# Shaping a nanobody against a Paracoccus DUF306 protein

The target is a DUF306 domain-containing protein from Paracoccus, possibly just one domain of it.

Target sequence: MRLPVPLGLILPLLAACAPTGPAVPGGPEAWRVLSVGEARPPQGTSPVIRFEPGGRVSGTGACNGFFGPGQITPPVRIGPLGATLMACAPAAMEFDALLHAALGRVDGAAPQPGGQLDLTAAGRPVVRLGSAPAP

Starting nanobody: QVQLVESGGGLVQPGGSLRLSCAASGFTLSDHANSWVRQAPGEGFEWVSSINKDGTIKDGDSAKGRFTTSRDDAKNTLYLQMSNLQPEDTGVYYCATMILDEHGLPKMSWGQGTQVTVSS

Predicted complex (target, then binder):
């Protein structure tokens, strides 16, 4: 990812103070999206979110990819995100709209048992993440 | 190495035209859906248009009737032909493509962007 970044010396994200549990296998920090609120990804989709060095976020929803600024170390913030808007099944596009709205509200991250991670808004889980598969 | 390099931005007057290019290396653009996304100063990102693997194009509201997306598979290059540009079109334009990482997980690749400035 080579976005031109106006500097103010954006520090790379270091593992030393990450609010997440152990490093996610594969990629810089890939997480499977398990749910957005009560909504589950539509069958046959595998949404993924990545938290990369330099305060970058990327991934895919049930339908479209996304990218932009963000981090899950304090201060926790995700977005604003750009996304592709290719047409897919209505359920996949609806899930993506829910995901983006929820990510825009995130202000915290809480590790959970089993290597899971909750992204929170005002202490409430809004996106639940699970470990990506090992290589 | 996967890389996307945008070019063709610049300063134009309202009503002017520009053609943006996005040269891809390390992968084949036509194996994926490709998109143009822009960011105005101090604003979030706005999707502009996309082209699918099969060449099907979908335009966002800002692009309809004014911008044309195309892909030259022989040159591995995505294009955005912009016409009738207005000050509201000012921003950094990025091309973005969803690829797979070495573990088979989706990864969005995007370039450094090219600046488009529409001003009198």
């Amino acid at each position: 990812m080579r976005l031109p970044v106006p500097l103010g010396l954006i520090l790379p994200l270091l593992a030393a103070c990450a609010p997440t549990g152990p490093a996610v296998p594969g990629g810089p920090e890939a997480w499977r999206v398990l749910s957005v609120g009560e909504a589950r990804p539509p069958q046959g989709t595998s949404p993924v979110i990545r938290f990369e060095p330099g305060g970058r976020v990327s991934g895919t929803g049930a339908c479209n990819g996304f990218f932009g600024p963000g981090q899950i170390t304090p201060p926790v913030r995700i977005g604003p995100l750009g996304a592709t808007l290719m047409a897919c099944a209505p359920a996949a596009m609806e899930f993506d709209a829910l995901l983006h709205a929820a990510l825009g509200r995130v202000d915290g991250a809480a590790p959970q048992p089993g290597g899971q991670l909750d992204l929170t808004a005002a202490g409430r889980p809004v996106v639940r993440l699970g470990s990506a598969p090992a290589p | 190495q996967v890389q996307l390099v945008e070019s063709g931005g610049g300063l134009v007057q309202p009503g002017g035209s520009l053609r943006l290019s996005c040269a891809a290396s390390g992968f084949t653009l036509s194996d994926h859906a490709n998109s143009w996304v822009r960011q105005a100063p101090g604003e979030g990102f706005e999707w502009v248009s996309s082209i699918n693997k099969d060449g099907t194009i979908k335009d966002g509201d800002s692009a309809k009737g004014r911008f044309t997306t195309s892909r030259d598979d022989a040159k591995n290059t995505l294009y955005l032909q912009m016409s009738n540009l207005q000050p509201e079109d000012t921003g950094v334009y990025y091309c973005a493509t969803m690829i797979l990482d070495e573990h088979g997980l989706p990864k969005m690749s995007w370039g450094q962007g090219t600046q488009v400035t529409v001003s009198s």

The site combines a face of the target's strands, running through Val48, Arg50, Glu52, Thr60 and Phe67, with nearby loops, including the stretch from Pro19 to Pro28. Numbering is sequential along each chain and follows no antibody scheme.

Each effect comes from a prediction of how well the chains fit together, so structures and outcomes alike are computed, not measured. Every step makes one or more swaps in the nanobody and is compared with the parent sequence, the best design so far.

## CDR3 and its CDR1 neighbours

Q: The starting nanobody finds no settled position on the target, so its residues have no dependable contacts. What does M98E+D101L+K107F, all in CDR3, do?

A: It comes out far ahead in the prediction and becomes the parent sequence. Glu98 rests against target Thr60, while Phe107 lies against target Arg50 and Leu101 brushes it. Arginine's flat head and long stem can suit nonpolar neighbours, which may help, but this step cannot divide the credit.

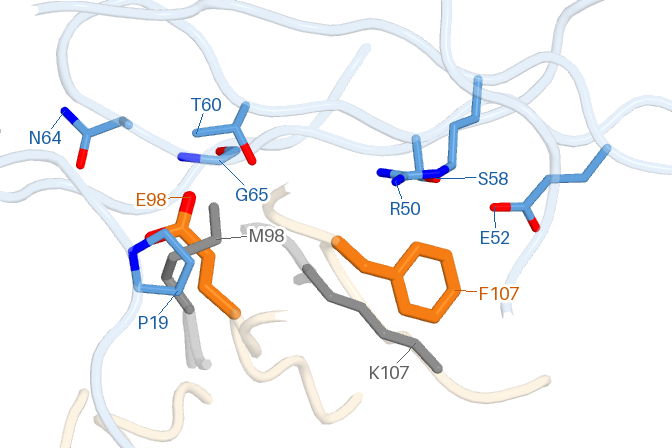
M98E and K107F near target Arg50, Glu52 and Thr60, with old side chains gray, new ones orange and target residues blue. Only one of the repeated predictions is pictured each time, with dashes for its possible hydrogen bonds; the description keeps to bonds found in a majority of the models.

Q: The binder's Asp31, in CDR1, has no consistent partner, and its Leu105, in CDR3, grazes target Ala30, Val48, Arg50 and Ala132. How does D31T+L105Q fare?

A: The pair underperforms badly in silico, leaving no reliable placement. Polar glutamine may suit that mostly nonpolar patch poorly, though either swap could be responsible.

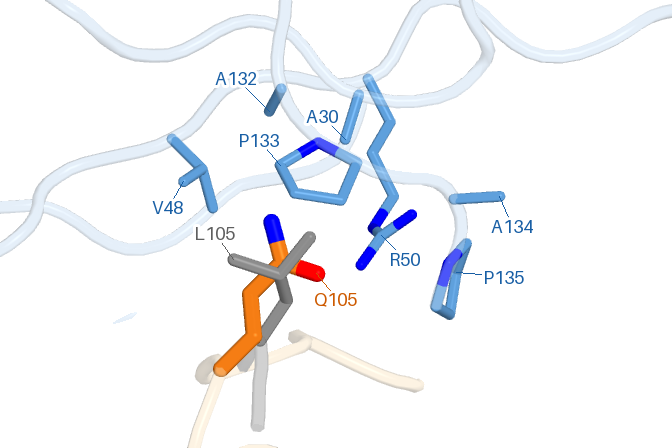
L105Q beside target Ala30, Val48, Arg50 and Ala132.

Q: The binder's Phe27, in CDR1, makes no lasting contact, and its Leu101 just reaches target Arg50. What follows from F27L+L101D?

A: This step comes out behind in the prediction. Leu27 finds no partner, and Asp101 forms a salt bridge with target Arg50. However, the nanobody shifts, and its framework residues Trp110, Gly111 and Gln112 lose hydrogen bonds to target Arg56. The new charge pair may cost more elsewhere than it supplies.

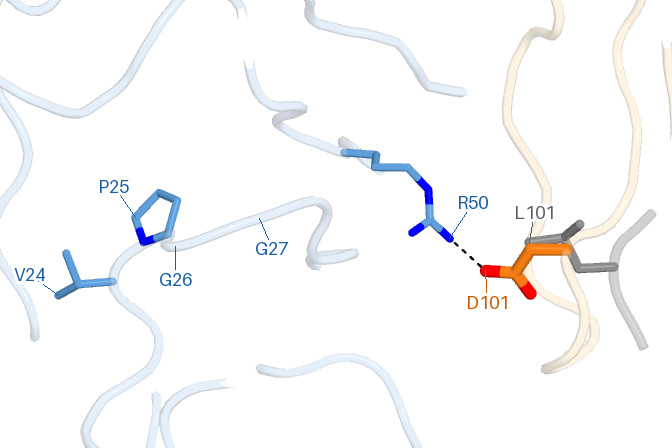
L101D near target Arg50 and the loop from Val24 to Gly27.

Q: What about L105Q alone, replacing the leucine that skims target Ala30, Val48, Arg50 and Ala132?

A: It underperforms in silico, though less than when paired with D31T, so that swap apparently added harm. The nanobody moves, and Gln105 only brushes target Arg50 and Pro133. Losing nonpolar contact around target Val48 is a plausible cause.

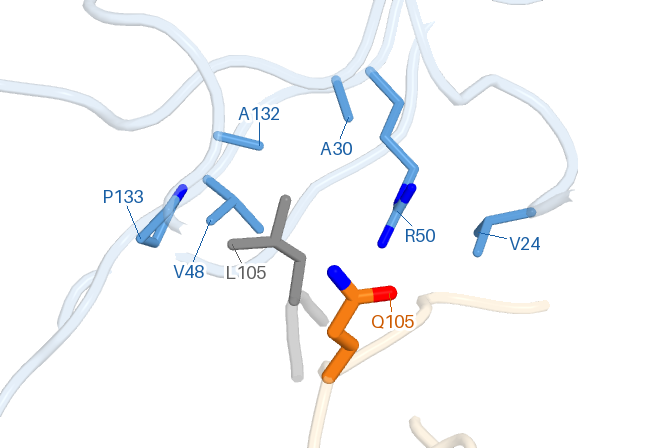
L105Q among target Ala30, Val48, Arg50 and Pro133.

Q: In CDR3, Glu98 sits against target Thr60, while Ile99 has no regular partner. Where does E98L+I99L land?

A: Behind the parent sequence, in the prediction. Leu98 only grazes target Thr60 and Gly65. Leu99 gains contact with target Val24 and the binder's His103 with target Pro133, but the binder's Pro106 leaves target Val48. The loop seems to seat differently, with neither swap singled out.

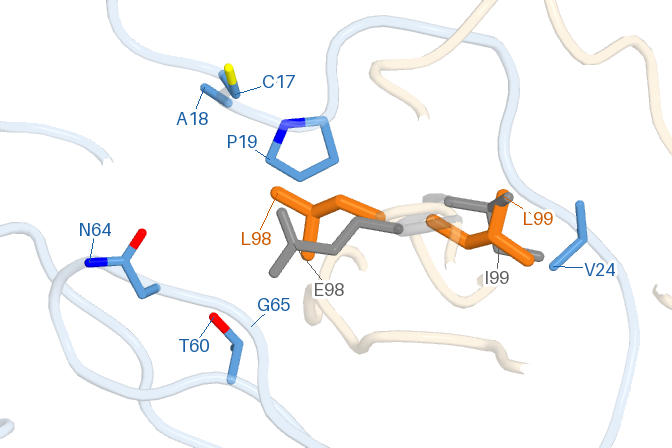
E98L and I99L near target Pro19, Val24, Thr60 and Gly65.

## The middle of CDR3 and the strand face

Q: His103, in CDR3, touches nothing consistently. What happens with H103D?

A: The swap outperforms the parent sequence in silico and is carried forward. Asp103 forms a salt bridge with target Arg50. The binder's Leu100 now meets target Ala23, and its Leu101 settles against target Gly27 and Arg50, although Met108 and Gln112 lose their contacts with target Thr84 and Arg56. An acid here probably pairs with the arginine while leaving Leu101 free to lie against it.

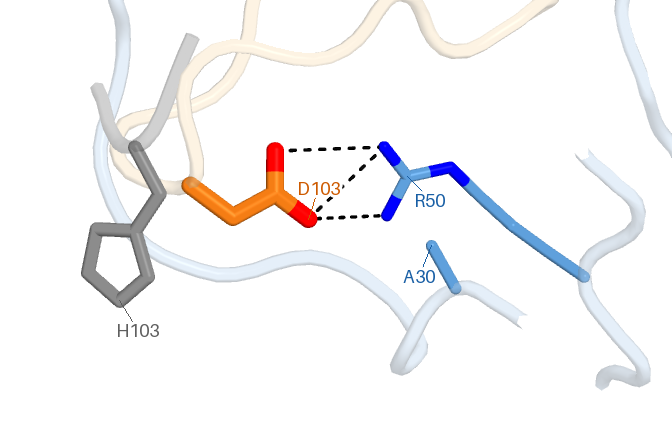
H103D beside target Arg50 and Ala30.

Q: The binder's Leu105 now rests on target Val48, and its backbone hydrogen-bonds to target Arg50. How does the larger ring of L105F do?

A: It comes out about level in the prediction, so leucine stays. Phe105 keeps both contacts and adds target Ala30, Arg32, Ala132 and Pro133. The patch appears to accept either nonpolar residue without rewarding the wider reach.

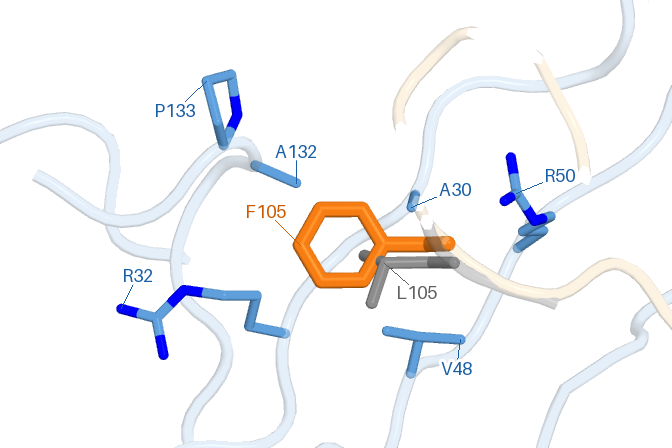
L105F among target Ala30, Arg32, Val48, Arg50, Ala132 and Pro133.

Q: The binder's Glu98 hydrogen-bonds to target Thr60, and its Phe107 lies across target Pro28, Arg50 and Glu52. What is the effect of E98M+F107R?

A: The variant underperforms in silico. Met98 trades the hydrogen bond for contact with target Pro19 and Thr60. Arg107 stays against target Arg50 and forms a salt bridge with Glu52, but misses Pro28. The bridge may not repay the lost ring, although Met98 could share the blame.

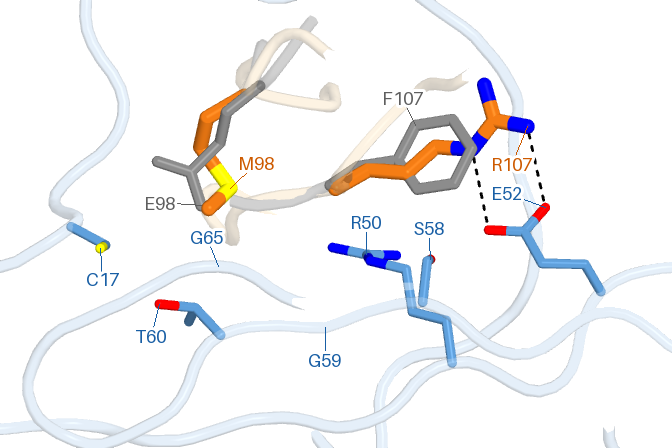
E98M and F107R near target Arg50, Glu52 and Thr60.

Q: The binder's Leu101 contacts target Gly27 and Arg50. Its Pro106 touches target Pro19 and Thr60, with a backbone hydrogen bond to Arg50. What does L101I+P106D bring?

A: It falls far behind in the prediction, with no trustworthy arrangement of the chains. Aspartate removes proline's rigidity and adds charge, while isoleucine branches closer to the backbone. Either could unsettle the loop.

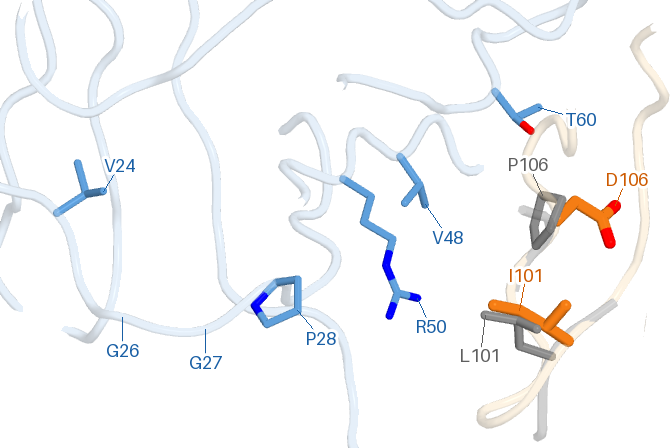
L101I and P106D near target Gly27, Val48, Arg50 and Thr60.

Q: Suppose F107K alone replaces the ring spanning target Pro28, Arg50 and Glu52. What then?

A: In silico it underperforms by a wide margin. Of those partners, Lys107 keeps only Arg50. The binder's Val2 and Ile99 also lose target Val24, and its Leu100 loses target Pro19. The ring probably helps seat the whole loop, whereas lysine puts a flexible positive charge beside an arginine.

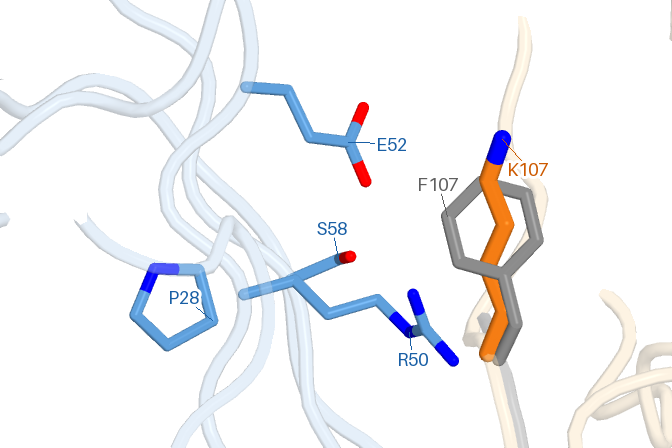
F107K beside target Pro28, Arg50 and Glu52.

Q: The binder's Glu98 bonds to target Thr60, Leu101 meets target Gly27 and Arg50, and Phe107 covers target Pro28, Arg50 and Glu52. How does E98Y+L101W+F107Y compare?

A: The trio comes out far behind in the prediction, and no dependable complex forms. All three side chains grow, so crowding is possible, but there are no contacts to locate the trouble.

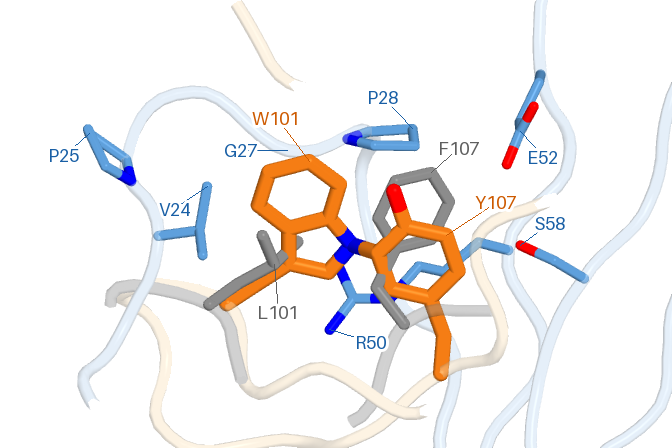
L101W and F107Y near target Val24, Gly27, Pro28, Arg50 and Glu52.

## CDR1, CDR3 and the target's loop

Q: The backbone of the binder's Asp31 now hydrogen-bonds to target Thr20, and Leu101 lies against target Gly27 and Arg50. What comes of D31S+L101I?

A: It underperforms heavily in silico. Ser31 has no stable contact, Ile101 keeps target Arg50 but loses Gly27, and the binder's Leu100 leaves target Pro19. Both swaps may loosen the hold on the target's loop, and their effects cannot be separated.

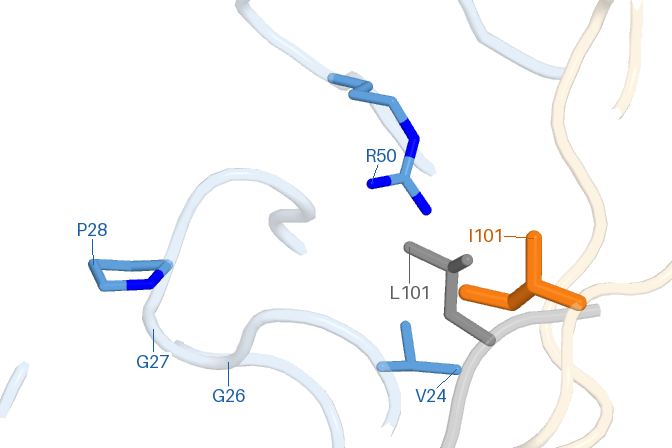
L101I near target Val24, Gly27, Pro28 and Arg50.

Q: The binder's Phe27 lightly touches target Val24, and its Asp103 pairs with target Arg50. How does F27I+D103F turn out?

A: The prediction puts it far behind, without a credible docking position. Phenylalanine cannot make the salt bridge, a likely cost, though the CDR1 swap may matter too.

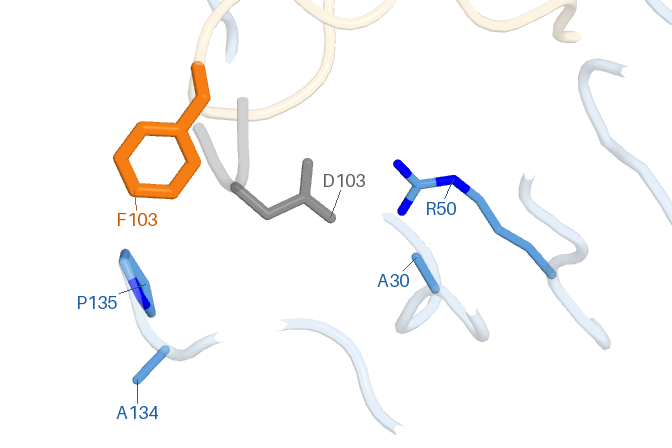
D103F near target Ala30 and Arg50, with the variant laid onto the earlier design's pose.

Q: His32, in CDR1, hydrogen-bonds to both the backbone and side chain of target Thr20, and the binder's Glu98 bonds to target Thr60. What does H32N+E98P do?

A: The pair comes out ahead in the prediction and becomes the parent sequence. Asn32 keeps the bond to target Thr20's backbone, and both new residues lie against target Pro19. The binder's Glu102 gains target Ala23, while its Met108 loses target Phe67. A snugger fit around Pro19, perhaps with a stiffer CDR3, may outweigh the lost hydrogen bonds. Neither swap is tested alone.

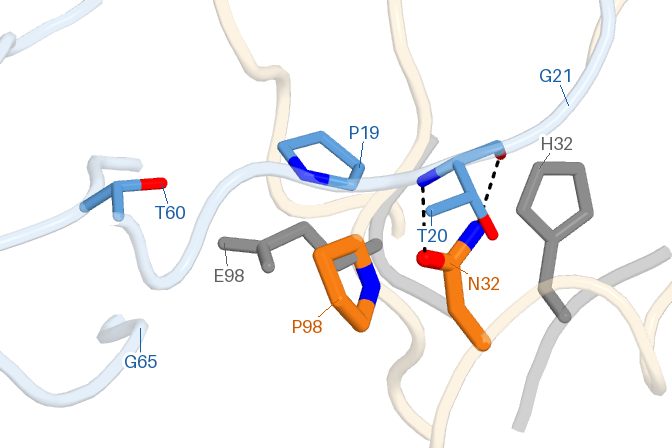
H32N and E98P near target Pro19, Thr20 and Thr60.

Q: Glu102, in CDR3, lies along target Ala23, Val24 and Pro25, with a backbone-to-backbone hydrogen bond to Val24. What changes with E102S?

A: Performance in silico is about the same, and glutamate is retained. Ser102 loses the packing but keeps the hydrogen bond, suggesting that the backbone matters more than the side chain here.

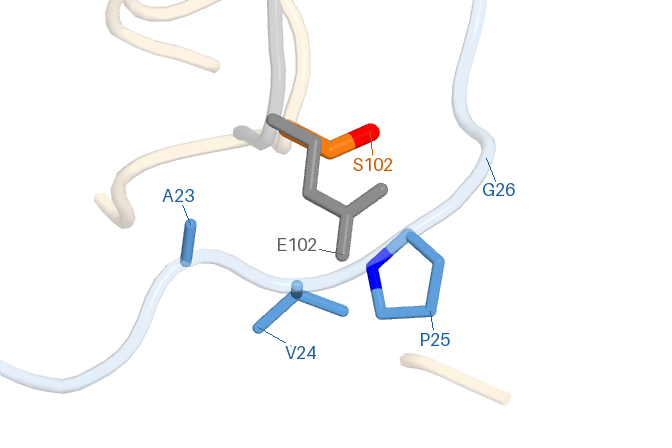
E102S beside target Ala23, Val24 and Pro25.

## CDR3 around target Arg50 and Glu52

Q: The binder's Phe107 still spans target Pro28, Arg50 and Glu52. What does the added hydroxyl of F107Y do?

A: The prediction finds it roughly even, so phenylalanine remains. Tyr107 keeps all three contacts and hydrogen-bonds to target Glu52, while the binder's Trp110 loses its own bond to that residue. One bond seems simply to replace another.

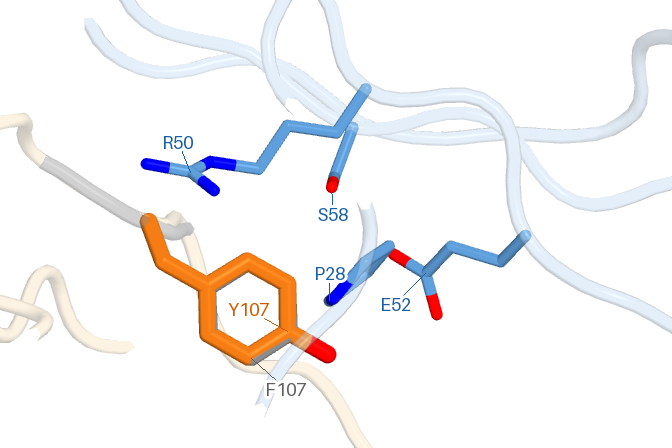
F107Y beside target Pro28, Arg50 and Glu52.

Q: With Asn32 and Pro98 in the binder, how does F107K fare in place of the ring on target Pro28, Arg50 and Glu52?

A: Again it comes out far behind in the prediction, this time with no settled placement at all. Together with the tyrosine result, this points to a need for an aromatic ring.

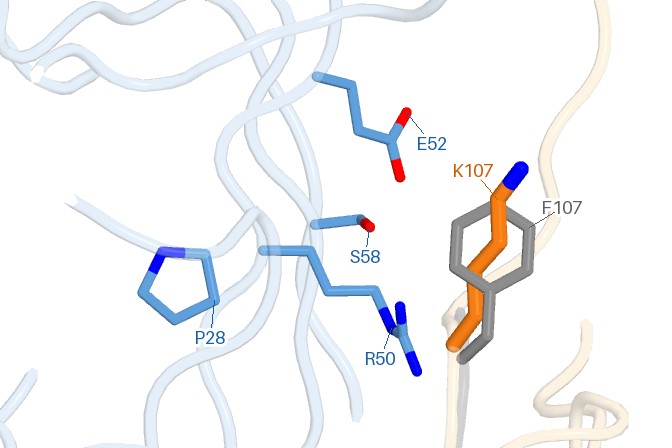
F107K near target Pro28, Arg50, Glu52 and Ser58.

Q: The binder's Ile99 touches target Val24, Leu101 touches target Val24, Gly27 and Arg50, and Phe107 covers target Pro28, Arg50 and Glu52. What results from I99L+L101D+F107R?

A: The combination underperforms severely in silico, and the model cannot place it reliably. Charges replace two nonpolar neighbours of target Arg50, a likely cause, though no single swap can be blamed.

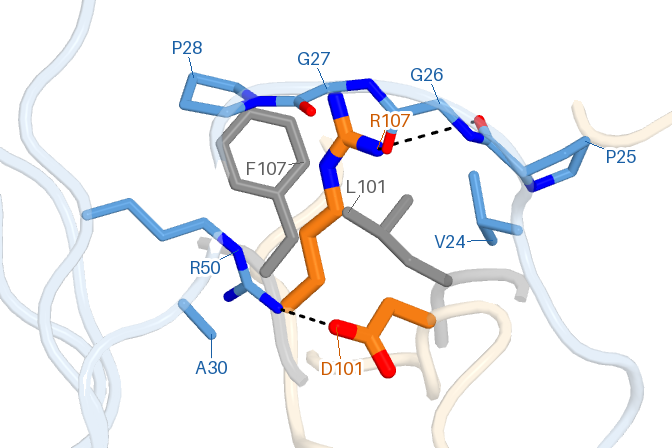
L101D and F107R near target Val24, Gly27, Pro28 and Arg50.

## What the target wants from a binder

The best design carries H32N+M98P+D101L+H103D+K107F. It comes out far ahead of the start in the prediction, with a confidently modelled interface.

Final nanobody: QVQLVESGGGLVQPGGSLRLSCAASGFTLSDNANSWVRQAPGEGFEWVSSINKDGTIKDGDSAKGRFTTSRDDAKNTLYLQMSNLQPEDTGVYYCATPILLEDGLPFMSWGQGTQVTVSS

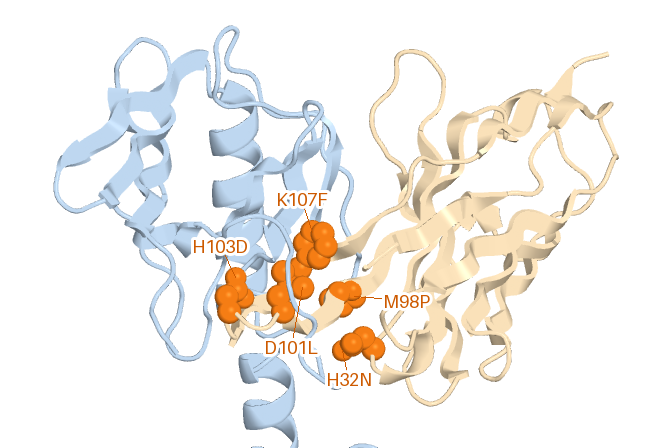
The final complex, with the target pale blue, the binder pale orange and side chains that differ from the start as orange spheres.

The predictions favor surrounding target Arg50 with complementary CDR3 residues: an aromatic ring at binder position 107, an acid at 103 and a nonpolar residue, leucine or phenylalanine, at 105, which also covers target Val48. Leucine is favored at 101, although its alternatives were only tried alongside other swaps. The binder's Leu105 and Pro106 add backbone hydrogen bonds to the same arginine.

Along the target's loop, the predictions favor the binder's Asn32 and Pro98 together against target Pro19, with Asp31 kept by target Thr20. Binder positions 100 and 102 bond to target Val24 through their backbones, and 102 tolerates serine. The framework supplies further modelled contacts, never varied here: Val37, Phe45, Tyr94 and Trp110 gather around target Phe67, and Trp110 and Gly111 hydrogen-bond to target Arg56.

The predictions argue against lysine at binder position 107 and glutamine at 105 and, less directly, against arginine at 107, aspartate at 101 or 106, and replacing Asp31. An extra salt bridge or a wider contact patch is not enough in itself. The favored designs hold the target's loop and strand face at the same time.